Shaping a minibinder against a GNAT acetyltransferase

The binder covered a patch of strands, flanking helices and loops on a GNAT-family acetyltransferase from Pseudomonadota. This surface offered aromatic rings, charged side chains and exposed backbone groups.

Target sequence: MMQPAAITLRKARRIDAQTVFDLRNRAILHGCRHDYTAEQLQLWTSGTLSETFENTVTHHFHLAESAGRIVATGMINFHTGMIDAVFVDPEAMGQGVGKRMMQHLEMLARAAGLVEIRLDASLNAAPFYRSLGFSGDEVSLYYSPRGFSLACIPMVKFIG

Starting binder, 87 residues: MKFLKLFSEEEKKLIYDVFWKFFKNNPDPADLSEKEFDKGLEERRDEILELIKKYKGIEFSEEEEEKLYEAVVKLIKYYWERAWWNN

The two are predicted to dock like this:
């Protein structure tokens, strides 16, 4: 059995932004397809790479790489403890990349002195976060400033 | 995120509807400069406050209104900053 390539974590750079944008859209269209309508998926993945997305990636994203490819992202707001933008390339699923990213973000949160971390899980991803020790079962809404809303499950993990 | 606990789900929806009415005339609200964003919120201050006061059913002093407005601004900025949410 062939060993998987090592997973390395790094901060994103502006030159990564188009790759990350395309990966985001693939992850949504693949991973969320059974829990959201086609219209919701279309709205969620609409548009093209914007300067605002490039800036967000450059300043806030952490990336996981395997075999020279970007295979996952994640970000955390250290003022609120909120985790956002966690997604895994569908082609890299089943290799523990999502778990590795979450372990990295948790390490950063602990280093920053946070005693809890929070996220709003997509419906399809809630079991994954639950397996990592996050708690939450109540359905709520993510409100997009782009004019739509999506069901989510707010979750919390105490790390202090 | 104590400010999230200040608002019921119904209140969050009302604040979102006001925010959306402001932003639906922009192709990408995440591309608003901080100056444009702050101006848009200031222009809608009274509407935002009236909606929240209606649902809470109480009267506020000027100091309480300012604190309520600050909390509403934090909530709107929270949603604005998360335009690219995907977990």
């Amino acid at each position: 059995m062939m060993q998987p390539a090592a997973i390395t974590l790094r901060k994103a750079r502006r030159i990564d932004a188009q790759t990350v944008f395309d990966l985001r859209n693939r992850a949504i269209l693949h991973g969320c397809r059974h829990d959201y309508t086609a219209e919701q998926l279309q709205l969620w993945t609409s548009g093209t790479l914007s300067e605002t997305f490039e800036n967000t990636v450059t300043h806030h994203f952490h990336l996981a790489e395997s075999a020279g490819r970007i295979v996952a992202t994640g970000m955390i707001n250290f003022h609120t403890g909120m985790i956002d933008a966690v997604f895994v390339d569908p082609e890299a699923m089943g290799q523990g990349v999502g778990k590795r990213m979450m372990q990295h973000l948790e390490m950063l949160a602990r280093a920053a002195g946070l005693v809890e971390i929070r996220l709003d899980a997509s419906l399809n991803a809630a079991p994954f976060y639950r397996s990592l020790g996050f708690s939450g079962d109540e359905v709520s809404l993510y409100y997009s400033p782009r004019g739509f809303s999506l069901a989510c499950i707010p979750m919390v993990k105490f790390i202090g | 995120m104590k400010f999230l606990k200040l608002f019921s789900e119904e209140e969050k929806k009302l604040i979102y509807d006001v925010f959306w009415k402001f932003f639906k005339n922009n192709p990408d609200p995440a591309d608003l400069s901080e100056k444009e964003f702050d101006k848009g919120l200031e222009e809608r201050r009274d509407e935002i406050l009236e909606l929240i006061k209606k649902y809470k059913g109480i009267e506020f002093s000027e100091e309480e209104e300012e604190k309520l407005y600050e909390a509403v601004v934090k909530l709107i900025k929270y949603y604005w900053e998360r335009a690219w949410w995907n977990n």

All structures and outcomes here were computed from models of the interface, not measured.

At the start, the binder's tail, R82 to N87, lay against the target's strands, while its second helix met target residues Y143 to F148. Each step made replacements in the template, the best design so far.

In the first step, the D31→L, W84→Q, W85→V variant lost much of its predicted affinity. Binder D31 had hydrogen-bonded to target T52, W84 had touched target F53, and W85 had nestled among target W44, Y142 and L150. The variant could not be placed reliably, but losing two large rings probably cost nonpolar contact.

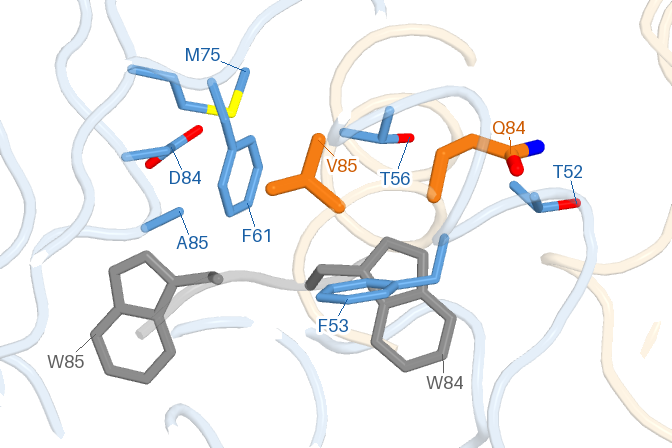
W85→V and W84→Q laid onto the earlier pose, with old side chains gray, new ones orange, and target residues including T52, F53 and D84 blue. The close-ups each come from a single predicted structure, whose polar contacts are dashed; a bond that most other predictions lack is treated as absent in the text.

The R82→S, N86→A mutant was expected to bind far less avidly than the template. Binder R82 had formed salt bridges with target D84 and D120, and N86 had rested against target I28, W44 and F87. No dependable pose emerged, though serine could not have supplied arginine's charge.

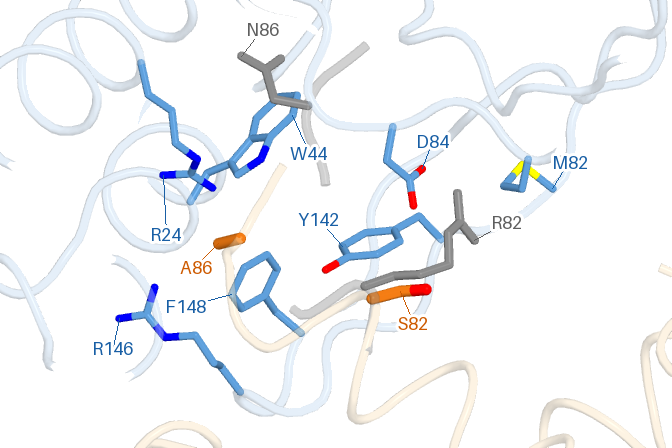
N86→A and R82→S laid onto the earlier pose, near target W44, D84 and Y142.

With K13→R, F19→Y and A83→V, modelled affinity was lower than the template's. Binder K13 had touched target Y143, while F19 and A83 both met target P145. Each side chain grew, so crowding was possible, but the variant's placement was uncertain.

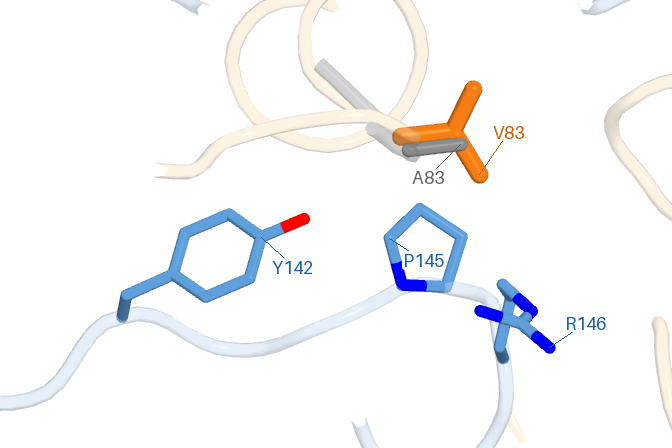
A83→V beside target Y142, P145 and R146.

The predicted outcome for K13→Q, W85→R and N87→A was a large loss. Binder N87 had hydrogen-bonded to the target backbone at I83, A85, V86 and D120, which alanine's methyl group cannot do. Arginine may also have suited the tryptophan's largely nonpolar site poorly, although no reliable pose confirmed either idea.

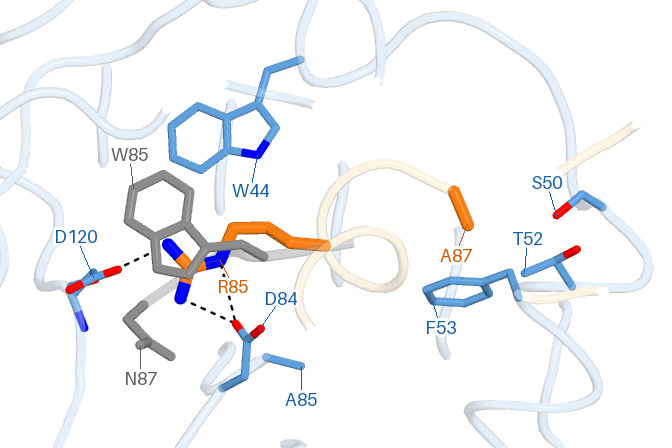
W85→R and N87→A near target W44, D84 and D120.

In the models, the M1→V, F23→L, N87→A variant bound far less favorably, with no settled placement. Binder M1 had leaned on target T80 and M82, whereas F23 had no lasting partner. Losing asparagine's hydrogen bonds was again a plausible cause.

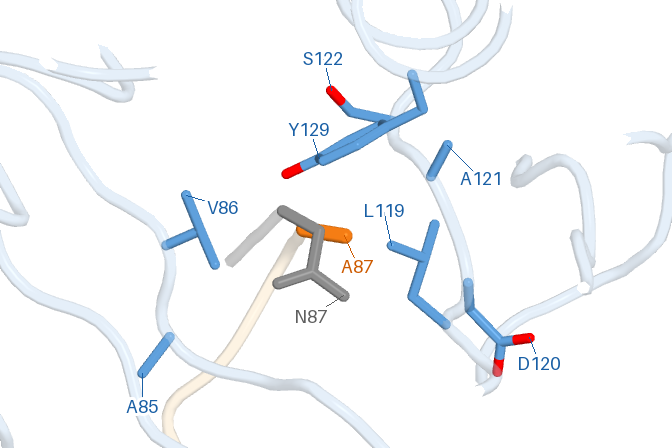
N87→A among target V86, D120 and Y129.

Following W84→E and N86→I, the binder was predicted to bind far less tightly. Glutamate removed the ring that had met target F53, and isoleucine put a branched side chain where the binder's backbone had bonded to target V86. Without a trustworthy pose, either could have been responsible.

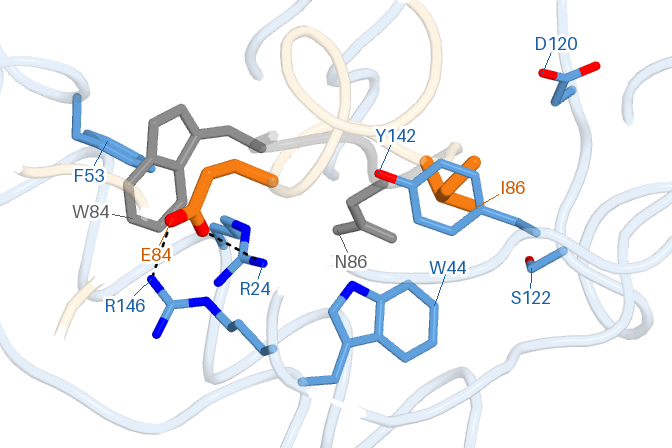
N86→I and W84→E near target R24, W44 and F53.

The W20→L, N86→G variant gained a great deal of predicted affinity and became the template. Binder L20 kept the contact with target G147 but not R146. Binder G86 gave up asparagine's side-chain contacts, yet its backbone now bonded to target D84 as well as V86. Small, flexible glycine may have let the tail settle against the strand, though its effect was not isolated.

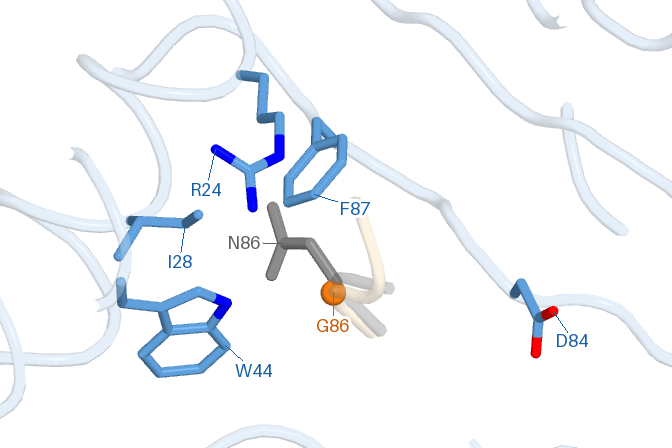
N86→G near target I28, W44, D84 and F87.

The P27→K, D38→N, W84→Y mutant was expected to bind more avidly, and all three replacements were carried forward. Binder positions 27 and 38 had no steady partners. Y84 lost tryptophan's contacts with target F21, R24 and R146, but kept F53 and hydrogen-bonded to target S50, suggesting that a ring with a polar tip suited this spot. Binder D28 also gained a salt bridge to target R146.

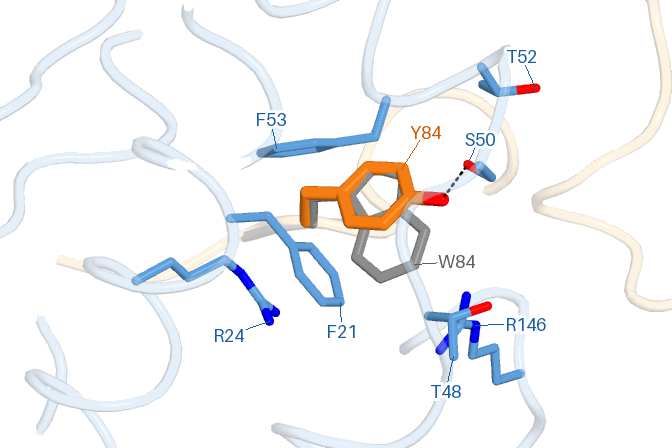
W84→Y near target F21, S50, F53 and R146.

For M1→F with Y84→P, computed affinity was far lower than the template's. Proline offered neither an aromatic ring for target F53 nor a hydroxyl for S50, and might have bent the tail. Phenylalanine changed the side chain facing target T80 and M82. The resulting pose was unreliable.

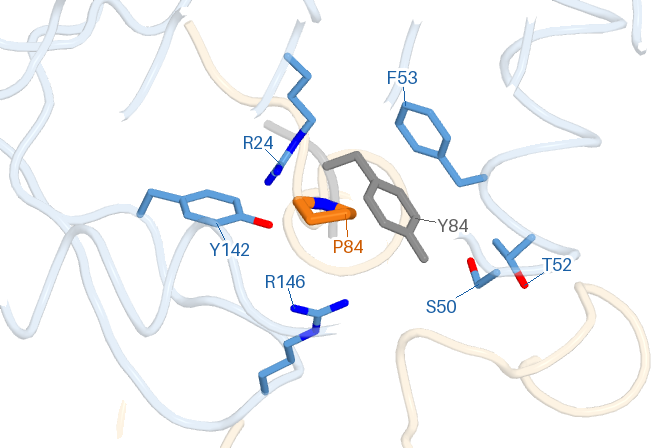
Y84→P near target S50, T52 and F53.

The modelled outcome for F19→D and W85→N was a heavy loss. Binder position 19 let go of target P145. N85 met target M75 and D84 instead of filling the tryptophan's broad site, and the binder shifted, suggesting that one or both rings had held it in place.

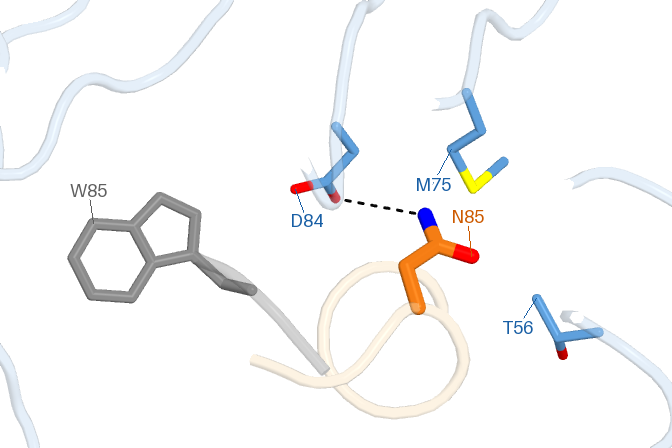
W85→N near target T56, M75 and D84, with the old binder laid onto the new pose.

In the computed complex, the R44→K, I58→E variant bound more favorably and became the template. Neither binder position steadily touched the target before or after, so the benefit was presumably indirect. Binder D31 gained a salt bridge to target R146, and A30 took over from P29 against target P145.

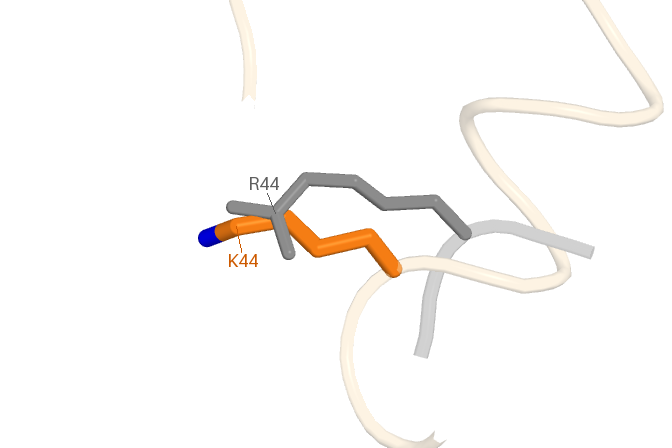
R44→K, with no target residue close enough to draw.

Following I15→A, K54→N and E64→K, binding was predicted to be much weaker. None of these binder positions had a steady target partner, so direct contacts did not explain the result. Elsewhere, binder K13 lost target Y143, A30 lost target P145, and N87 lost its bond to target D84.

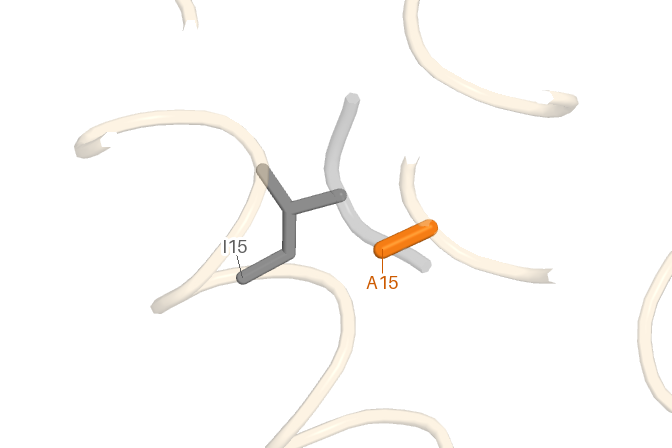
I15→A, with no target residue within drawing range.

The Y16→F, R82→L variant suffered a large drop in predicted affinity. Binder F16 stayed against target Y143 but lacked the hydroxyl that had bonded to the target backbone at S144 and F148. L82 kept its backbone bond to target Y142 but forfeited the salt bridges. Both polar losses probably mattered.

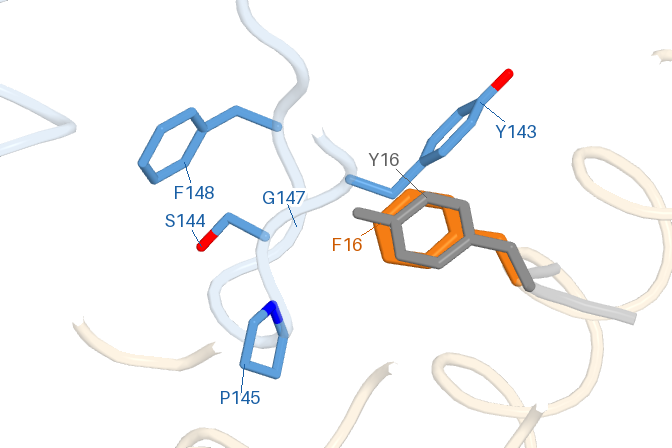
Y16→F beside target Y143, S144 and F148.

The Y16→K, P29→L, N87→G mutant was expected to bind less avidly. Binder K16 hydrogen-bonded to target Y143 in place of tyrosine's bonds, and L29 lost a marginal contact with target P145. G87 still bonded to target S122, but the rest of asparagine's network disappeared, a likely cost.

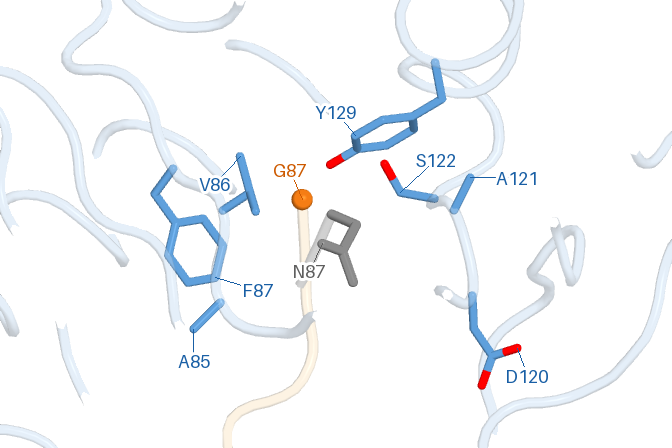
N87→G near target D120, S122 and Y129.

With S33→T, K54→N and Y84→D, modelled affinity was about the same, and the template was retained. Binder positions 33 and 54 had no steady partners. The new aspartate lost the bond to target S50 yet still touched F53, so a ring at binder position 84 appeared dispensable.

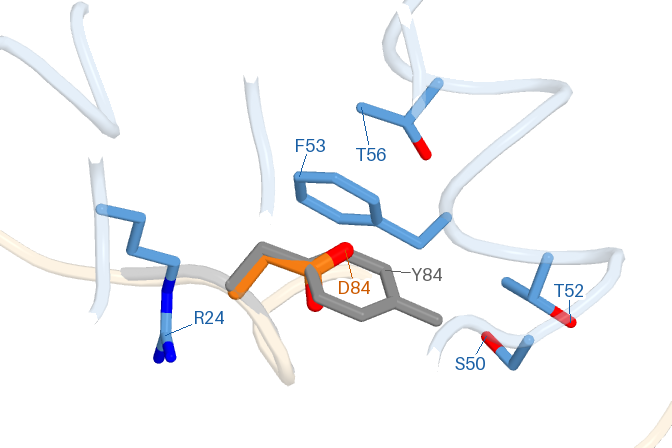
Y84→D near target S50, T52 and F53.

The predicted outcome for K13→W, D31→H and Y84→D was a loss. Binder W13 still met target Y143, while H31 traded the salt bridge with target R146 for contacts with target T48 and S50. The binder's new D84 paired with R146 instead. Since that aspartate had been tolerated in the previous step, the other replacements were likelier causes.

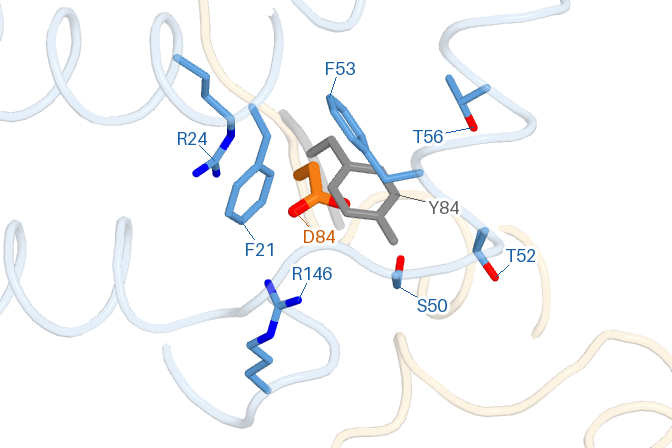
Y84→D near target R24, F53 and R146.

In the models, the P29→L, F60→Y variant bound less favorably. Binder L29 touched target P145, and position 60 remained without a partner. However, binder A30 lost target P145 and R146, and D31 lost its salt bridge, suggesting that proline had helped shape this loop.

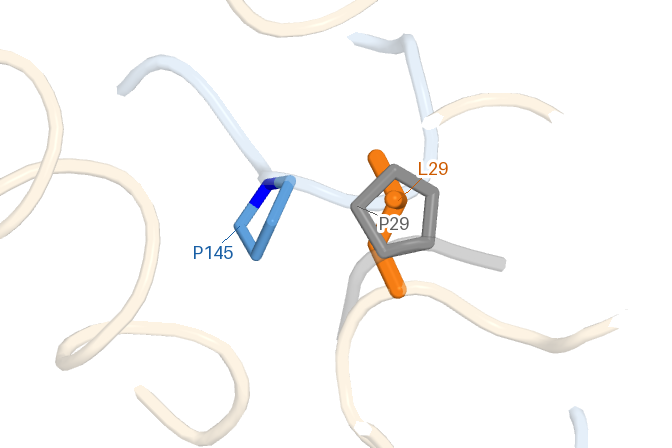
P29→L beside target P145.

Following Y16→F and F19→L, the binder was predicted to bind less tightly. Binder L19 still met target P145, but F16 again lost the bonds to target S144 and F148. This pointed to the hydroxyl, although the smaller leucine could have contributed.

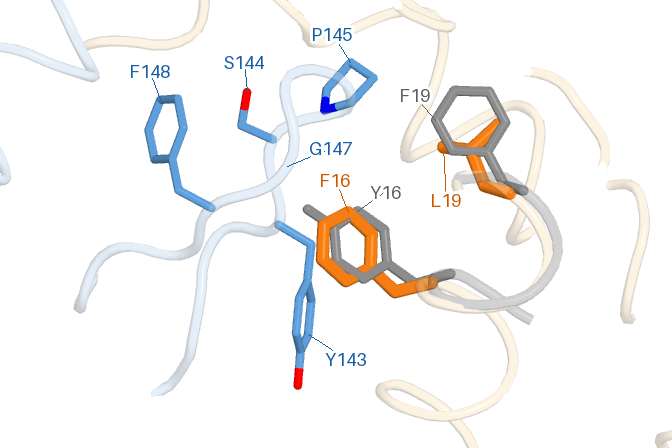
Y16→F and F19→L near target Y143, S144, P145 and F148.

The best design came from the eleventh step and carried W20→L, P27→K, D38→N, R44→K, I58→E, W84→Y and N86→G. It was predicted to bind far better than the starting binder.

Final sequence: MKFLKLFSEEEKKLIYDVFLKFFKNNKDPADLSEKEFNKGLEEKRDEILELIKKYKGEEFSEEEEEKLYEAVVKLIKYYWERAYWGN

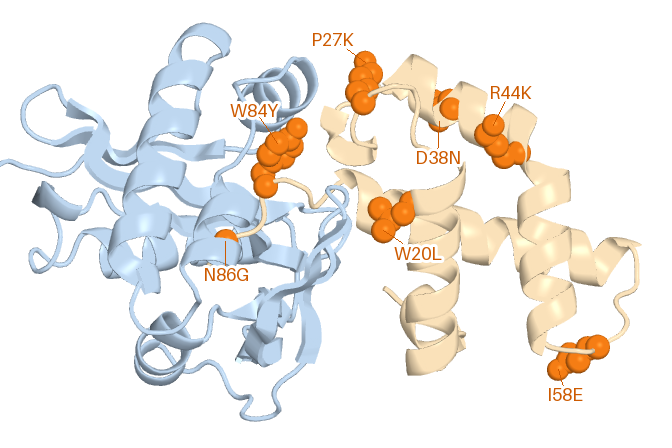
The final complex, with the target pale blue, the binder pale orange, and side chains that differ from the start as orange spheres.

The predictions favored a binder tail with arginine at 82 for the target's aspartates, tryptophan at 85 for the broad site by target W44, glycine at 86 for backbone pairing, and asparagine at 87 for hydrogen bonds. Binder position 84 was more permissive, accommodating tyrosine, tryptophan or aspartate against target F53. Along target Y143 to F148, they favored tyrosine at binder position 16, nonpolar side chains at 19 and 20, and acidic ones at 28 and 31 facing target R146.

Because replacements always came in groups, these preferences remained inferences. The models argued against removing the binder's W85, stripping the polar groups from its Y16, R82 or N87, or replacing its P29, and against assuming that positions without target contacts could be changed freely.